Engineer: This site is mostly helical, with leucine, isoleucine and methionine mixed among glutamines and acidic residues. How does a binder cover the greasy parts without burying polar groups that have no partner?

Analyst: That is the problem posed by our target, an HPt domain-containing protein from a Crocinitomicaceae bacterium. Every structure and every gain, loss or neutral effect here is a computational estimate, not a measurement.

Engineer: The target sequence is: MMQGNTSLVDDLVVHFVNHTPQLIDRFEVSLNAGDWNALFGATQRLMSSFRLLQQTEAIDLLNALNEQQVQIMTVTERSQLCQQLRVAVEEFA

The starting nanobody, our first reference, is: QVQLQESGGGLVQPGGSLRLSCAASGTLSSSNMHGWYRQAPGKERELVASILPANLLVYAESVEGRFTISRDNVKNTLYLQMNSLKPEDTAMYYCRDRNTNSWGQGTQVTVSS

Structure prediction before any mutation:
């Protein structure tokens, strides 16, 4: 069914738009806690969501992060990084 | 090891402008986080401005709209343009290469009131 295939894609996109803010919240908790294993997992889930949403700037930002850089981020830098990710979801929705 | 050399500090009146430069002996790349920090007497060193990966620019609230960080990859130089300077901007300013966790020696900015 051609109609069913289009509806399935729309449902998946709606799901990711609705849940991506929660993924960003978990990413932020892991980032602020310095929990590198949790952060890696949260990053991978966010990457999958942003690929579906075609948010290339958010993908590039996440791909560029490494453990050394994250370890030395200030509170302001962490907050503004997370806000940039939230803007990417808002611009899509 | 990256060596960093700041320049461009000095004495300026309130409302004036200065442009700080940080020459690097190593590679500055878009994937490395680079930043300007400052330390006033008796205070802890604080972030002023930084470039995060993917060219996300970050500013302290106290300087947003007045300061601009930029990078020239050809000259391997990080800049801080400081406009509308205030006495509370008086501090020693340092650049930092976050890839090597290297600091410069600092350049003094003094805004006389």

Numbering runs sequentially along each chain. What does P53Y+V58A do in CDR2?

Analyst: It is computed to be strongly unfavorable. In the reference, binder P53 rests on target A64, and V58 lies against target T76, E77 and Q80. The variant has no reliable pose, so added bulk at 53 and lost bulk at 58 are both suspects.

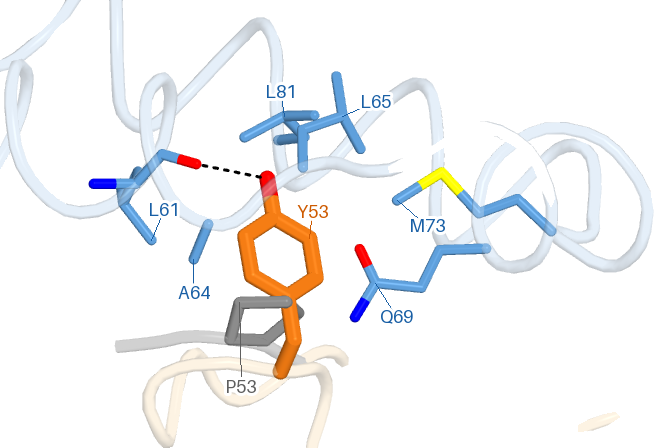
P53Y near target L61, A64 and L65, with the old side chain gray, the new one orange and target residues blue. Dashes in these pictures mark polar contacts in a single prediction; the text follows the consensus of the predictions, so the two can differ.

Engineer: What about P53L+R98I, spanning CDR2 and CDR3?

Analyst: The pair is computed to be highly unfavorable, and its placement is uncertain. Binder R98 touches target I72 and forms a salt bridge with E77. Isoleucine cannot pair with that acid, while leucine removes proline's backbone restraint at 53. Either could matter.

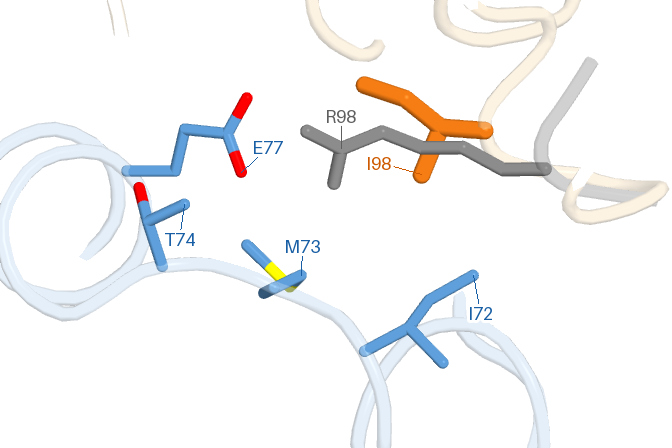
R98I beside target I72, M73, T74 and E77.

Engineer: And the CDR2 neighbors, V58P+Y59T?

Analyst: They are computed to be very unfavorable, with no trustworthy pose. Binder Y59 hydrogen-bonds to target Q80 through its backbone. A proline just before it may distort that stretch, besides altering the packing valine provides.

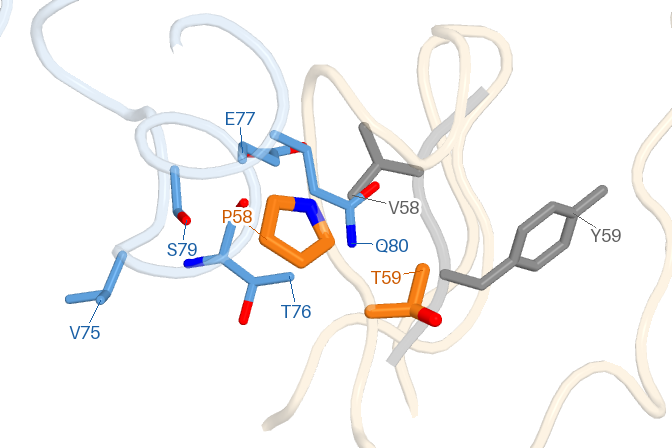
V58P+Y59T laid onto the reference pose, near target T76, E77 and Q80.

Engineer: How does N32S+S50N fare, in CDR1 and CDR2?

Analyst: It is computed to be unfavorable by a wide margin. Binder N32 only grazes target Q69, whereas S50 hydrogen-bonds to E77. Asparagine might be too long to preserve that bond, though the variant's geometry is too uncertain to tell.

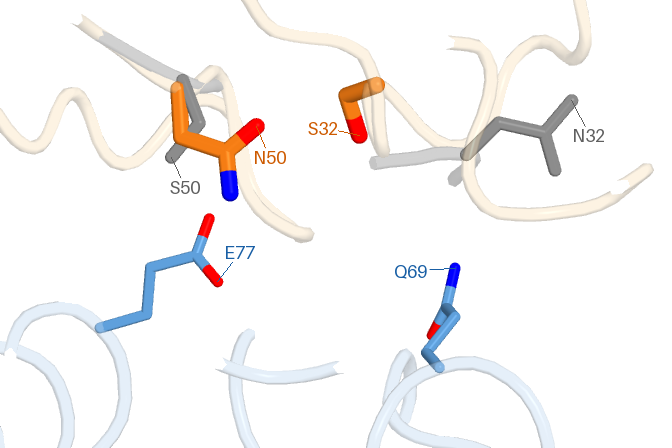
N32S+S50N superimposed on the reference pose, with target Q69 and E77.

Engineer: What comes of L52T+P53V in CDR2?

Analyst: The change is computed to be strongly unfavorable, and no dependable complex emerges. Binder L52 lies against target E77, and P53 against A64. Two side chains that branch close to the backbone could reshape the loop, and threonine offers less nonpolar surface than leucine.

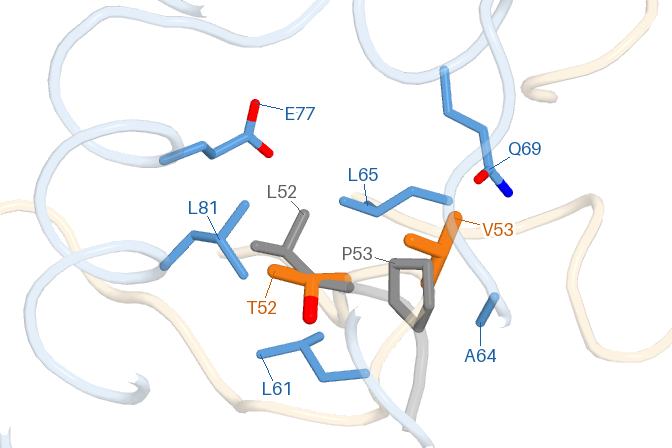
L52T+P53V overlaid on the reference pose, near target L61, A64, E77 and L81.

Engineer: Suppose P53V comes with a CDR1 mutation, as S29F+P53V?

Analyst: That is computed to be unfavorable, though less severely. Binder S29 has no lasting target contact, so P53, on target A64, is the more obvious suspect. The pose is again unresolved, and I cannot exclude an effect of the phenylalanine.

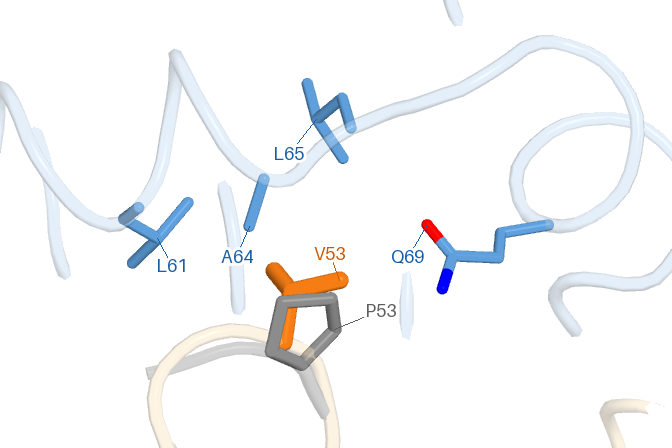
P53V among target L61, A64, L65 and Q69.

Engineer: What happens with V58W+Y59L in CDR2?

Analyst: It is computed to be markedly unfavorable, with no credible pose. Tryptophan may not fit where valine meets target T76, E77 and Q80. Leucine at binder position 59 could in principle keep the backbone bond to Q80.

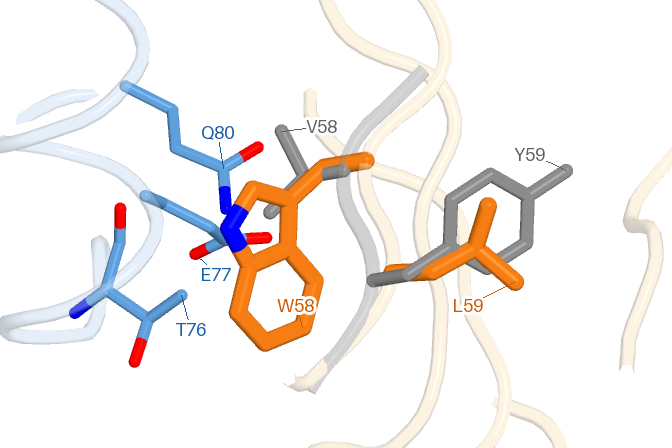
V58W+Y59L placed on the reference pose, beside target T76, E77 and Q80.

Engineer: And S50G+A54L, in the same loop?

Analyst: This variant is computed to be very unfavorable. Glycine removes the binder hydroxyl that bonds to target E77, and leucine enlarges an alanine already touching target D60 and L61. A lost bond and crowding are both plausible, but there is no settled pose to check.

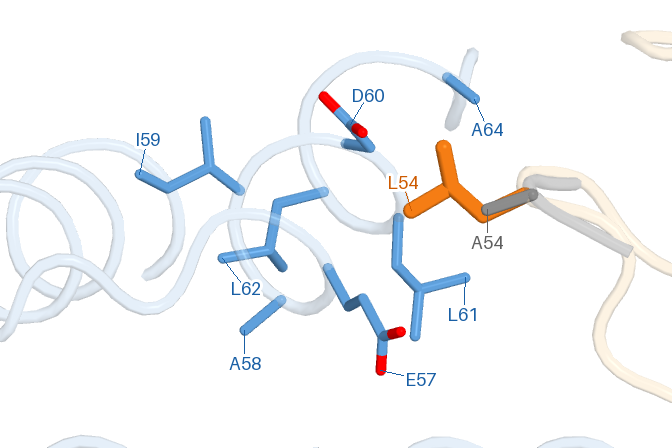
A54L in the variant laid onto the reference pose, near target D60, L61 and A64.

Engineer: What does L28I+L56F do, across CDR1 and CDR2?

Analyst: It is computed to be favorable and becomes the reference. Binder position 28 makes no steady contact with either side chain. L56 touches target L81 and Q84, while F56 touches Q80 and Q84, and the binder's framework L47 picks up T76. A flat ring may cover the glutamines better, although I28 could contribute indirectly.

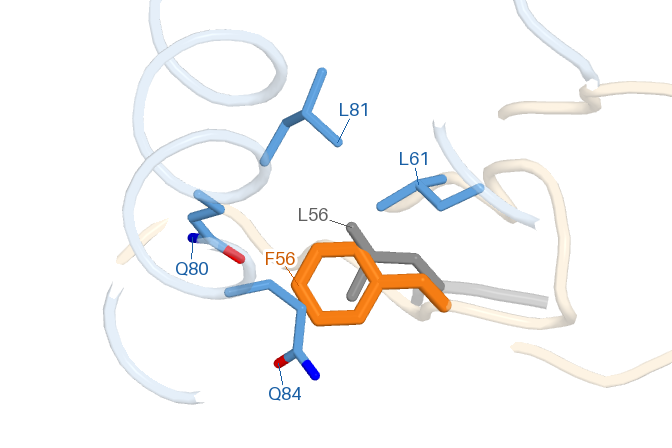
L56F with target L61, Q80, L81 and Q84.

Engineer: From there, what about F56H+V58L in CDR2?

Analyst: The combination is computed to be strongly unfavorable and leaves the docking uncertain. Histidine puts a smaller, polar ring where F56 meets target Q80 and Q84. Leucine changes the shape facing target T76 and E77, so even this conservative mutation may share the blame.

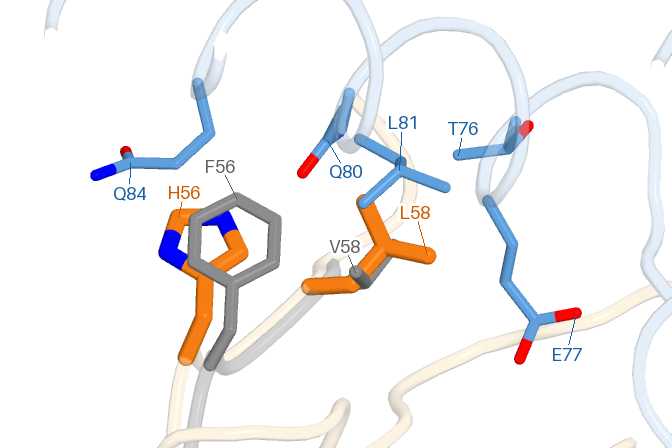
F56H+V58L superimposed on the reference pose, near target T76, E77, Q80 and Q84.

Engineer: And F56Y+L57V, also in CDR2?

Analyst: That is computed to be highly unfavorable, without a reliable pose. Binder L57 merely brushes target Q80, but valine could alter the local backbone. Tyrosine adds a hydroxyl to the ring lying on target Q80 and Q84, which may be costly if it finds no partner.

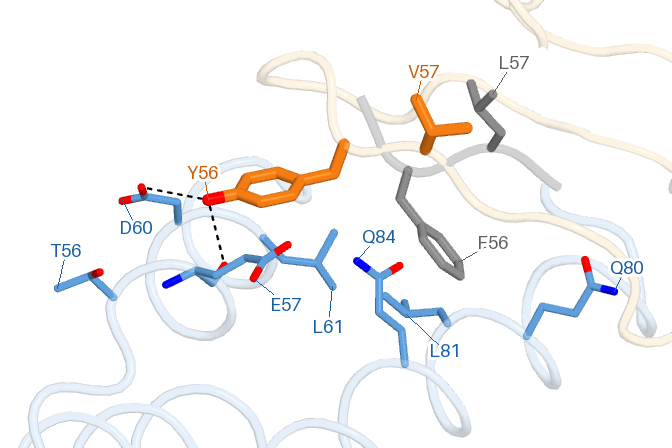
F56Y+L57V near target E57, L61, Q80 and Q84.

Engineer: How about Y59L+R96P, in CDR2 and CDR3?

Analyst: The pair is computed to be favorable, so it carries forward. L59 keeps the backbone bond to target Q80, and P96 gives up arginine's contact with target I72. Binder M33 now reaches I72 and the S31 backbone bonds to Q69, while L47 leaves T76. These exchanges do not clearly explain the gain. They do show that Y59L can be tolerated, pointing toward V58W in the earlier loss.

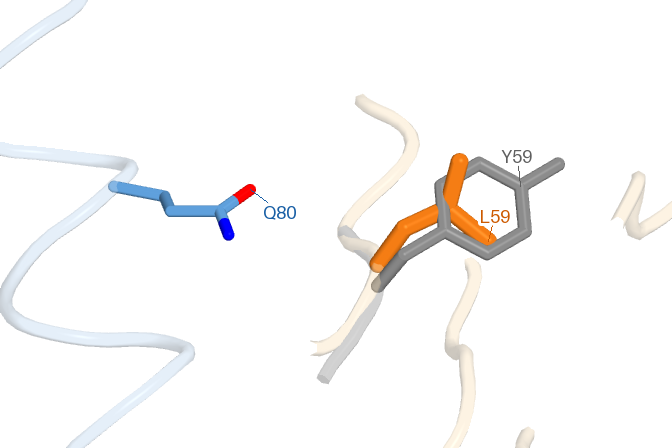
Y59L beside target Q80.

Engineer: What is the effect of A54M+V58H in CDR2?

Analyst: It is computed to be very unfavorable, and the binder has no clear placement. A54 sits against target D60, and V58 against T76, E77 and Q80. Both replacements are larger and may overfill close contacts.

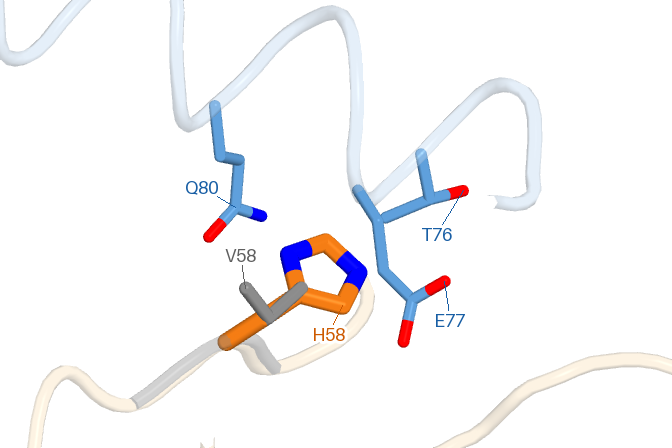
V58H in the variant overlaid on the reference pose, with target T76, E77 and Q80.

Engineer: And P53T+R98Y, in CDR2 and CDR3?

Analyst: Together they are computed to be strongly unfavorable. In this reference, P53 touches target A64 and Q69, while R98 bonds to the target's I72 backbone and pairs with E77. The variant loses both a rigid ring and a positive charge, and its uncertain pose cannot separate those effects.

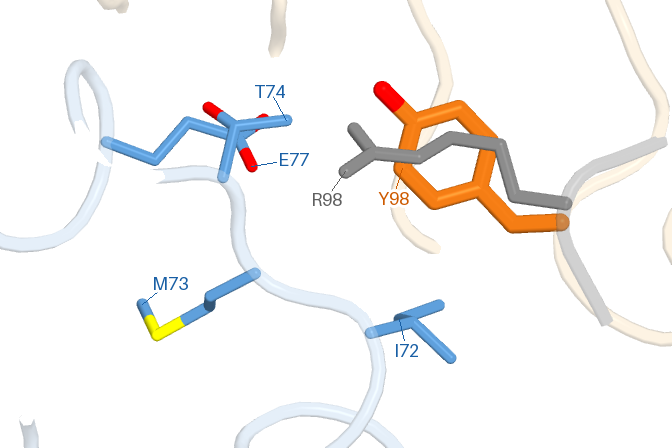
R98Y in the variant laid onto the reference pose, near target I72, M73 and E77.

Engineer: What about P96R+R98Y, both in CDR3?

Analyst: This is computed to be favorable and gives a new reference. The restored R96 touches target I72. Y98 lies against target Q69, I72 and E77, replacing the salt bridge with a hydrogen bond to E77. Elsewhere, binder M33 moves from I72 to E77, and framework Y37 and L47 reach T74 and T76, while S31 loses its Q69 bond and L52 leaves E77.

Tyrosine plausibly suits this mixed surface by combining packing with hydrogen bonding. Its earlier poor showing may therefore reflect T53, the absence of R96, or both.

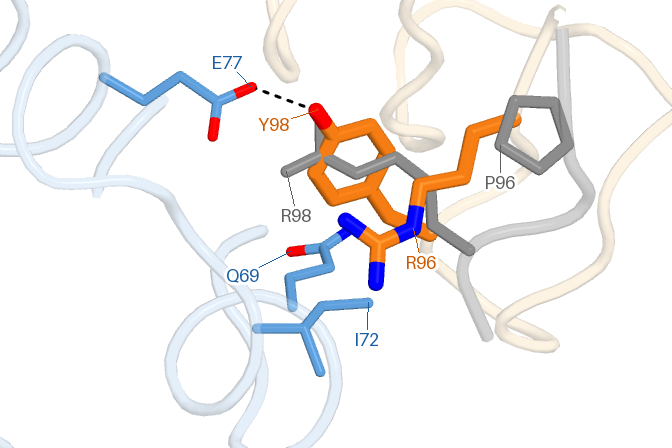
P96R+R98Y with the old binder laid onto the new pose, beside target Q69, I72 and E77.

Engineer: What does L59Y+Y98F do, in CDR2 and CDR3?

Analyst: It is computed to be unfavorable by a large margin. F98 keeps the ring contacts but cannot hydrogen-bond to target E77, which binder Y37 now does instead of touching T74. Y59 loses the backbone bond to Q80 and only skims T76. Binder A54 also leaves D60, and L57 loses a backbone bond to Q84. Since Y59 holds the Q80 bond in earlier designs, I suspect the missing hydroxyl at 98, though it is not isolated.

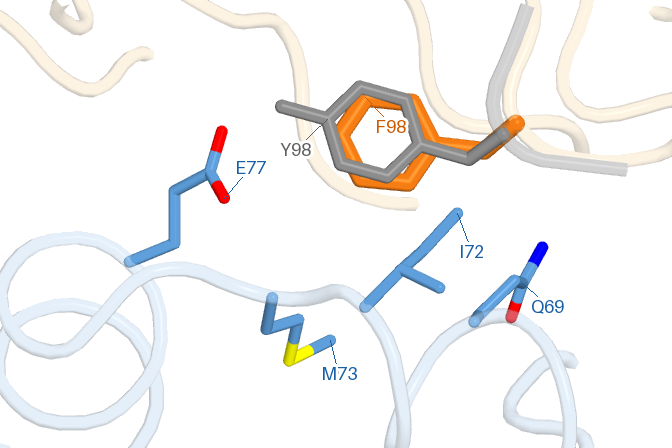
Y98F among target Q69, I72, M73 and E77.

Engineer: And N99K+T100S, further along CDR3?

Analyst: That is computed to be plainly unfavorable. Binder N99 hydrogen-bonds to target Q69, whereas K99 only brushes N66, Q68 and Q69. Neither residue at 100 holds a steady contact. Binder M33 gains a backbone bond to Q69 but leaves E77, and L57 loses its Q84 bond. A short amide may suit this neutral patch better than a long, charged chain.

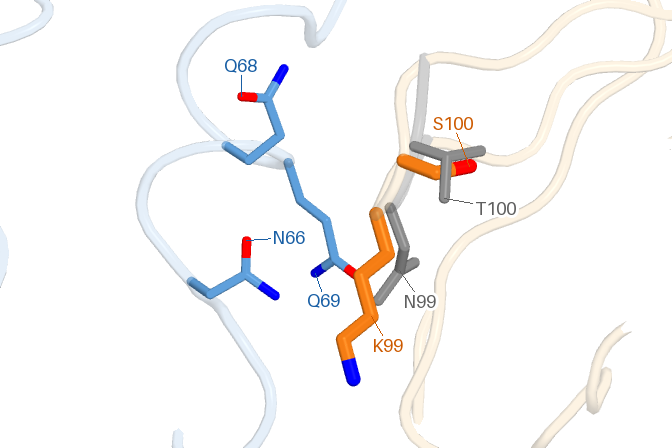
N99K+T100S near target N66, Q68 and Q69.

Engineer: How does F56Y+N99H fare, in CDR2 and CDR3?

Analyst: The variant is computed to be strongly unfavorable. F56 by now touches target E57, L61 and Q84, and Y56 keeps only L61 and Q84. H99 bonds to target N66 instead of Q69. Binder S50 loses its packing on E77, A54 leaves D60, and L57 loses its Q84 bond. Either mutation might shift the binder enough to loosen these contacts.

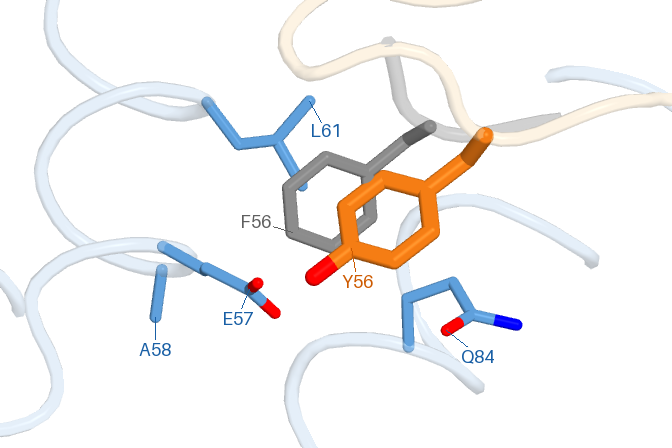
F56Y with target E57, A58, L61 and Q84.

Engineer: What comes of N32S+L57F, in CDR1 and CDR2?

Analyst: It is computed to be roughly neutral, so the reference stays. S32 grazes target Q69 as asparagine does, F57 keeps the backbone bond to Q84, and binder S31 regains its backbone bond to Q69. Neither mutated side chain seems to do much at the interface, which casts suspicion on S50N in the earlier pairing with N32S.

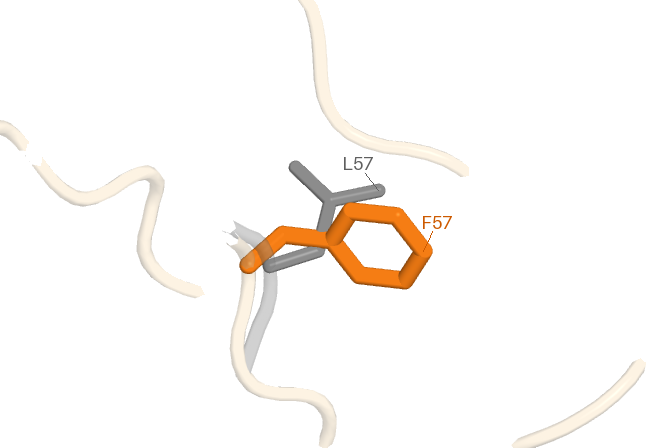
L57F, with no target residue close enough to be drawn.

Engineer: Which design is best overall?

Analyst: The one carrying L28I+L56F+Y59L+R98Y, with R96 restored. It is computed to be far more favorable than the start, and its interface is predicted with confidence.

Its sequence is: QVQLQESGGGLVQPGGSLRLSCAASGTISSSNMHGWYRQAPGKERELVASILPANFLVLAESVEGRFTISRDNVKNTLYLQMNSLKPEDTAMYYCRDYNTNSWGQGTQVTVSS

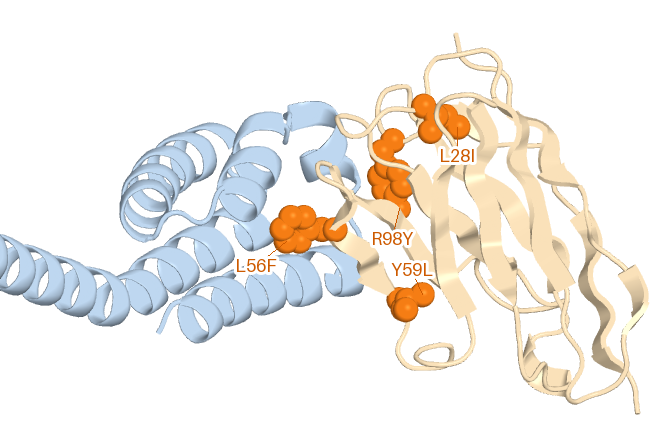
The whole final complex, with the target pale blue, the binder pale orange and side chains that differ from the start as orange spheres.

Engineer: So what does this target want from a binder?

Analyst: The predictions favor hydrogen-bond donors for target E77, here binder S50 and Y98, with the tyrosine ring also covering Q69 and I72. Binder R96 and N101 add packing on I72, N99 offers an amide to Q69, and M33, Y37 and L47 cover the stretch around target M73 to E77.

Around target L61, they favor nonpolar side chains: binder L52, rigid P53, small A54 and aromatic F56. Compact V58 fits against target T76, E77 and Q80, while binder positions 57 and 59 bond through their backbones and allow some variation.

They disfavor variants that replace P53 or V58, enlarge A54, put a polar ring at 56, swap out N99, or remove the hydrogen-bonding groups at 50 and 98. Because every mutation comes paired with another, those position-by-position preferences remain inferences.